Scientist: A histidine sits in a loop of our target, a DUF2283 domain-containing protein, near a strand and its flanking helices. What does a minibinder need to fit there?

The target sequence is: MLMSFVIEYDRRTGAVRVEEFTGERANRAGVLRRLELERARTDKNIEIVSLVSDSLETIRSTHSRYFMAELA

The starting binder is: MSLSDLVFAARARDLSDEALARLRRLRRNPGRTLTAREPDGTVSLRFDPETDVFTATFRRNDGRVVVEYFPVLDLQ

Modelled complex:
């Protein structure tokens, strides 16, 4: 069971925003959303990733930098 | 540079000329998948011409899989 996410992370502040996508075409929706955000991005301190995984827990293990504020 | 390092550099928009050349080469070959065994697992990278993005698949040693998509915006 796979889930799709788009994560925006501000390297200056540690602020994170997570947008989850569901449904049959969730992976495509996440990719298109990342492309939209990348085209609008002017601040290179903002990292944007589009991820597909079986859970947010798996993403936390592989992309832990986006969750460091939660752990502290 | 490992494949995972290449993906991380693309995410940060910090691609060297060598890294850009690798991505451009792969972009021209959308049927090709690059695969490397790394300490934490297997990484593969391919280009999807339909969406104009690269797909990086991280298969960890414990069998967990994460797929990351990143655009080609910095490859011109």

Colleague: We can compare candidates with the best design so far, called the reference. All structures and outcomes here are computed, not measured.

Scientist: Take R64Y+V67L, in the binder's fourth strand. What do the original residues touch, and what happens?

Colleague: Their contacts are unknown, because the starting binder has no reliable placement on the target. The pair is expected to hurt. This candidate cannot be placed either, and neither mutation can be blamed alone.

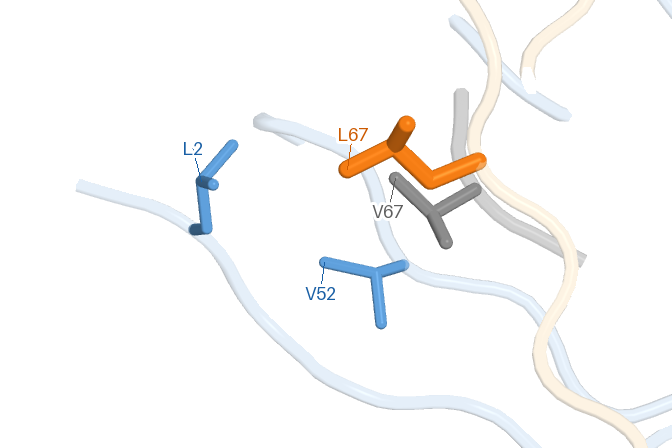
V67L is shown with the old side chain in gray, the new one in orange, and target Leu2 and Val52 in blue. These views use one predicted model apiece and draw its polar contacts as dashes; the text counts only contacts that most of the models share.

Scientist: What about V65M, a longer side chain on that strand?

Colleague: Predicted affinity is about the same, and the binding geometry remains uncertain. Val65 stays.

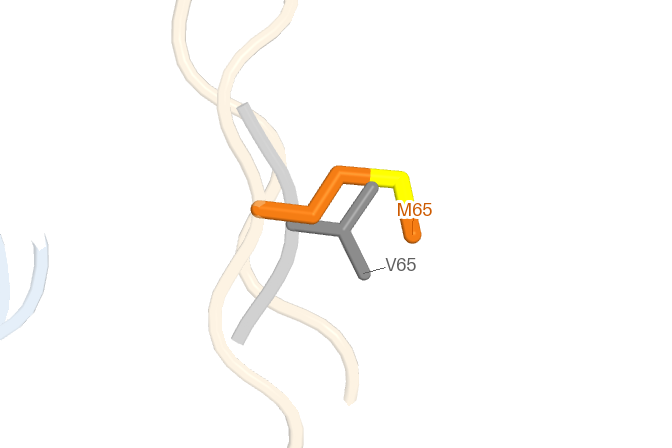
V65M is shown with no target residue close enough to draw.

Scientist: And E50Y, trading an acid for an aromatic in a binder loop?

Colleague: It is expected to make little difference. There is still no dependable model of the complex.

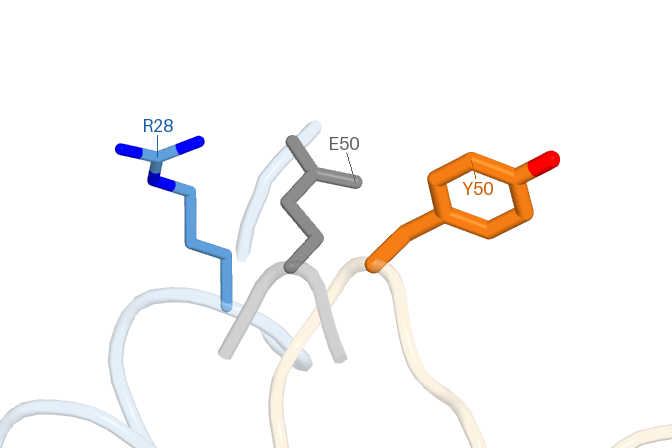
E50Y appears with target Arg28.

Scientist: How does R11Y fare, in the binder's first helix?

Colleague: That candidate is predicted to bind more weakly, with no trustworthy contacts to explain why. The start remains the reference.

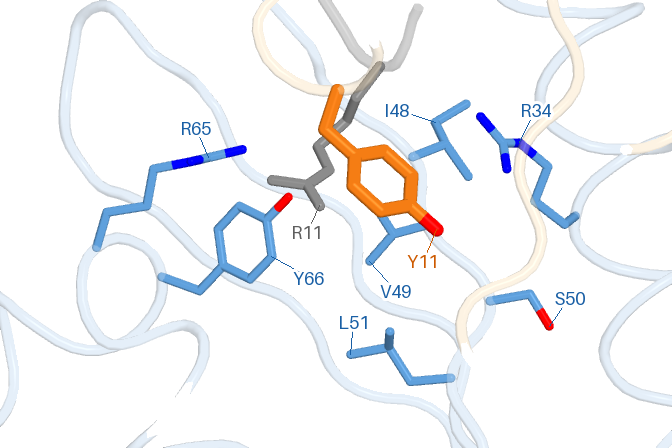
R11Y appears with target residues including Ile48, Val49 and Tyr66.

Scientist: Next door, A12R replaces a methyl group with a long, positive side chain.

Colleague: Predicted affinity increases greatly, and this becomes the reference. The binder now has a well-defined position, with its Arg12 forming a salt bridge to target Glu47. It also lies against the target's own Arg11, so the attraction presumably outweighs the repulsion between like charges.

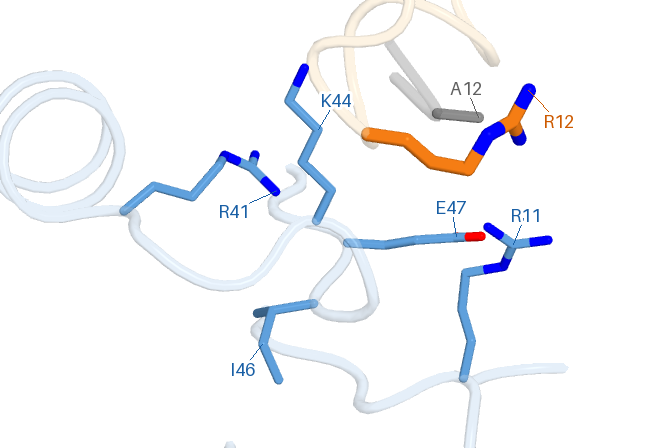
A12R appears with target residues including Arg11 and Glu47.

Scientist: What would R11T+R12L do?

Colleague: Besides that salt bridge, it involves binder Arg11, which touches target Val49, hydrogen-bonds to His63 and Tyr66, and makes backbone hydrogen bonds with Arg41 and Ile48. The pair is expected to hurt badly, and the placement becomes uncertain again. Losing the salt bridge is a plausible cause, but the mutations are not separated here.

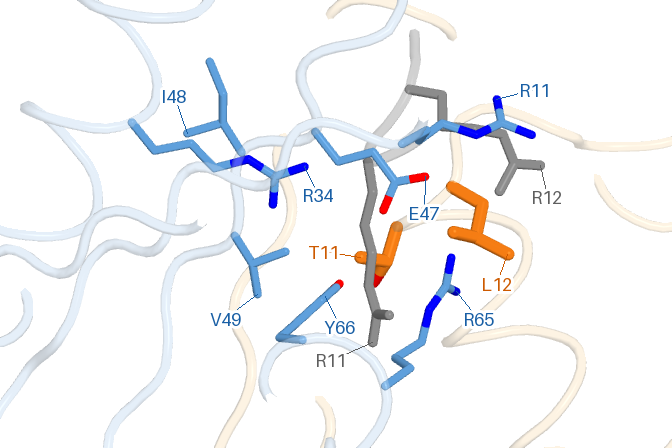
R11T+R12L appears with target residues including Arg11, Glu47 and Val49.

Scientist: Back on the fourth strand, what about Y69L?

Colleague: Binder Tyr69 rests against target Val31 and Val52 and pairs its backbone with Ser50. With leucine, predicted affinity decreases. Those contacts persist and a backbone hydrogen bond to target Arg34 appears, but binder Leu73 loses touch with target Glu38 and Arg39. The broad ring may cover the valines better.

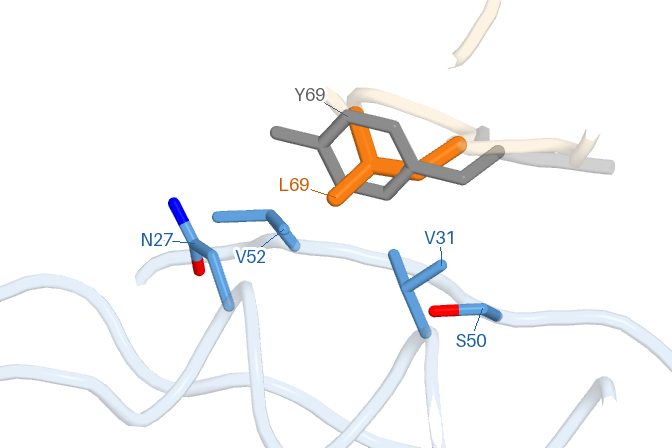
Y69L appears with target Asn27, Val31, Ser50 and Val52.

Scientist: V66L adds a carbon on the same strand. What surrounds that valine?

Colleague: Target Leu51, Ile59, Thr62 and His63. The candidate is predicted to bind far more weakly and has no reliable placement. That pocket probably suits a compact, beta-branched residue, a shape that also favors strands.

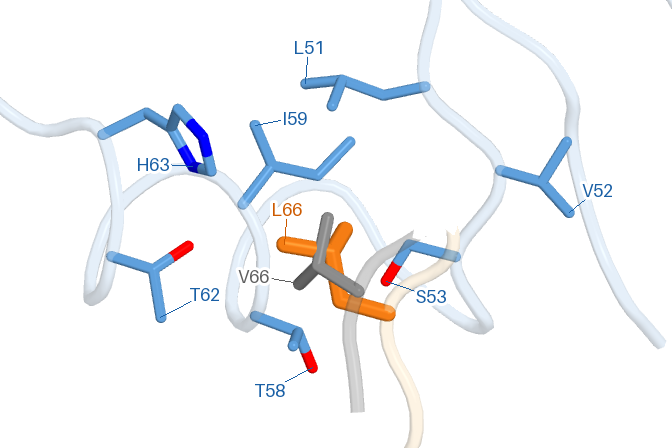
V66L appears with target residues including Leu51, Ile59, Thr62 and His63.

Scientist: And F70W, further along?

Colleague: Binder Phe70 only grazes target Arg34. Tryptophan is expected to hurt severely, leaving the complex poorly defined. So faint a contact does not explain this, though the larger ring might disturb the binder's own packing.

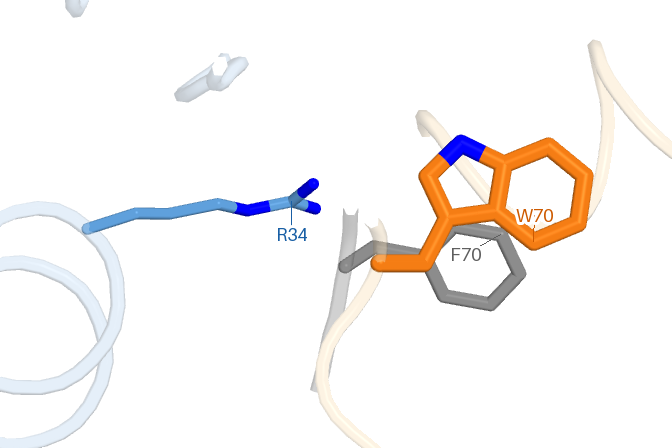
F70W appears with target Arg34.

Scientist: R11K keeps the charge of the binder arginine that reaches target His63 and Tyr66. What follows?

Colleague: Predicted affinity decreases sharply, and the binder's position is no longer clear. Lysine cannot reproduce arginine's hydrogen-bonding geometry, but that alone does not establish the cause.

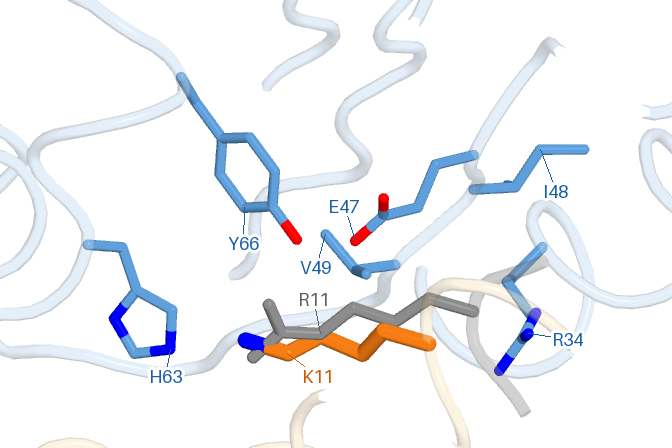
R11K appears with target residues including Val49, His63 and Tyr66.

Scientist: How about F8R+L73P?

Colleague: Binder Phe8, in the first helix, has no consistent target contact, while Leu73, in a loop, touches target Glu38 and Arg39. Together the mutations are expected to help, and both join A12R in the reference. Arg8 also lacks a steady partner, Pro73 keeps the Glu38 contact, and binder Val53 now meets target Leu35. Proline may stiffen the loop, or arginine may suit an exposed position, but their effects cannot be separated.

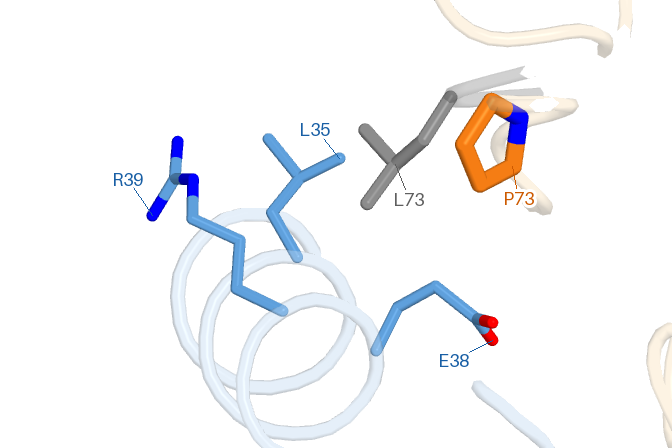
L73P appears with target Leu35, Glu38 and Arg39.

Scientist: E68M takes a charge off the fourth strand. What is that glutamate doing?

Colleague: It lies across target Val49 and Leu51 and hydrogen-bonds to His63. The methionine version is predicted to bind much more weakly. It keeps the packing but loses the hydrogen bond, and the binder shifts, breaking its Arg11 bonds to target Arg41, Ile48 and His63. New polar contacts elsewhere apparently cannot compensate, which suggests that glutamate helps align the interface.

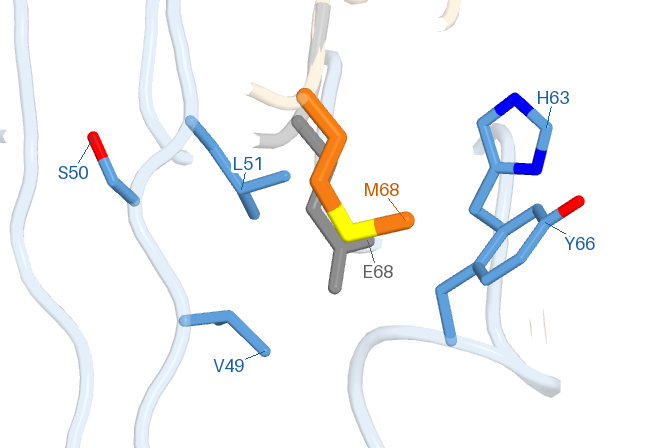
E68M appears with target residues including Val49, Leu51 and His63.

Scientist: And R60K, in the third strand?

Colleague: Binder Arg60 leans on target Thr62. Predicted affinity is essentially unchanged. Lysine makes the same contact, so either long side chain seems adequate, and the reference keeps arginine.

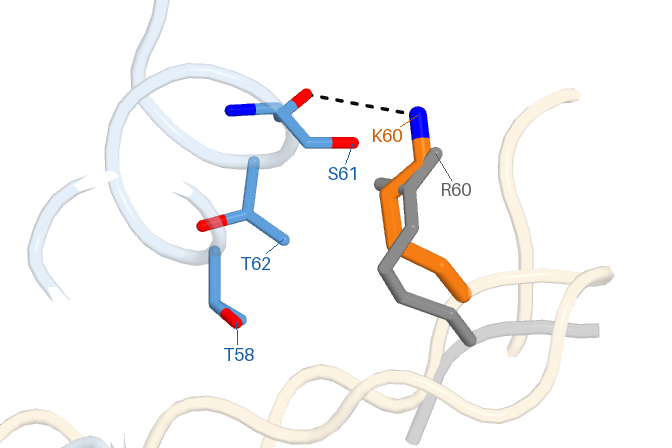
R60K appears with target Thr58, Ser61 and Thr62.

Scientist: What does R64L do in the fourth strand?

Colleague: Binder Arg64 sits against target Thr58. Leucine is expected to hurt greatly, and no clear binding arrangement remains. A long polar residue may be preferable here, consistent with R64Y+V67L, although the Thr58 contact hardly explains so large an effect.

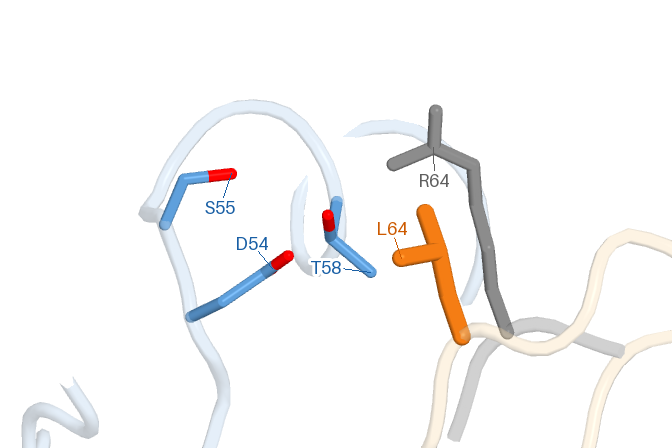
R64L appears with target Asp54, Ser55 and Thr58.

Scientist: What about V67Y, on that same strand?

Colleague: Binder Val67 pairs backbone to backbone with target Val52. This candidate is predicted to bind far more tightly and becomes the reference. Tyrosine keeps the pairing and also packs against Val52, probably reinforcing the junction between the strands. Elsewhere, binder Phe58, Arg60 and Val66 gain contacts with target His63, Ser61 and Ser53, respectively.

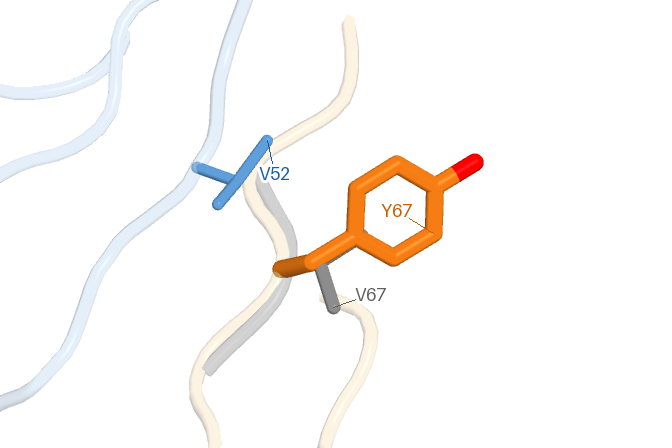
V67Y appears with target Val52.

Scientist: R11A trims away the binder side chain that contacts target Val49, His63 and Tyr66. How does it compare?

Colleague: Predicted affinity holds about steady, so the reference stands. Those contacts disappear, but the backbone bonds to target Arg41 and Ile48 survive and may be what matters. Lost arginine contacts therefore cannot simply explain the lysine and tyrosine results, although those candidates have different references.

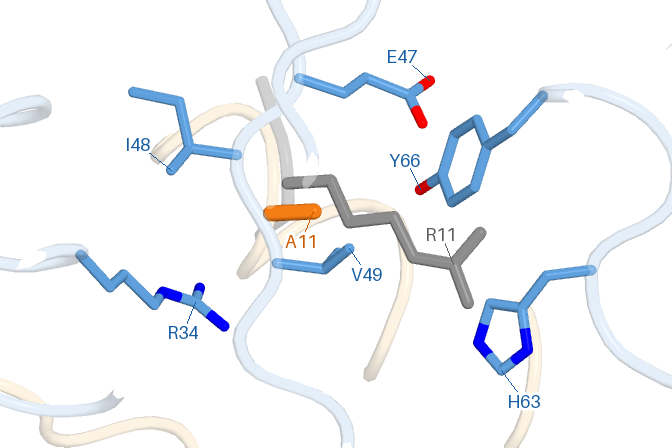
R11A appears with target residues including Ile48, Val49, His63 and Tyr66.

Scientist: And Y67T, putting a small, strand-favoring residue in place of the ring on target Val52?

Colleague: Predicted affinity decreases. Threonine keeps the backbone pairing but loses the packing on Val52, and binder Phe58 leaves target His63. As with valine, a short side chain seems unable to supply the ring's coverage.

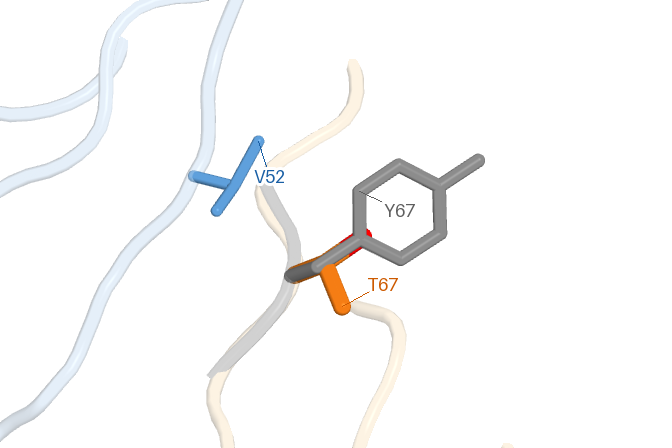
Y67T appears with target Val52.

Scientist: Which design comes out best overall?

Colleague: The one carrying F8R+A12R+V67Y+L73P, which is predicted to bind far more tightly than the start, with a confidently modelled interface.

Its sequence is: MSLSDLVRAARRRDLSDEALARLRRLRRNPGRTLTAREPDGTVSLRFDPETDVFTATFRRNDGRVVYEYFPVPDLQ

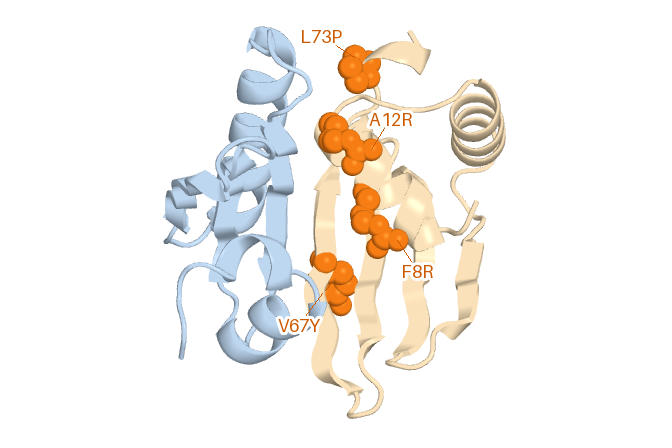
The final complex shows the target in pale blue and the binder in pale orange, with side chains that differ from the start as orange spheres.

Scientist: So what does this target want from a binder?

Colleague: The predictions favor a binder strand paired with target Ser50 and Val52, with tyrosines at binder positions 67 and 69 covering the nearby target valines. Along that strand, they favor compact Val66, long polar Arg64, and Glu68 hydrogen-bonded to target His63. In the binder's helix, they favor Arg12 opposite target Glu47. Binder Arg8 and Pro73 are supported only as a pair.

Binder position 60 tolerates lysine, and position 11 tolerates alanine with its backbone bonds intact. The predictions argue against lysine or tyrosine at 11, leucine at 64, 66 or 69, valine or threonine at 67, methionine at 68 and tryptophan at 70. Even a conservative substitution can sharply lower predicted affinity here, so a side chain's shape appears to matter along with its chemical class.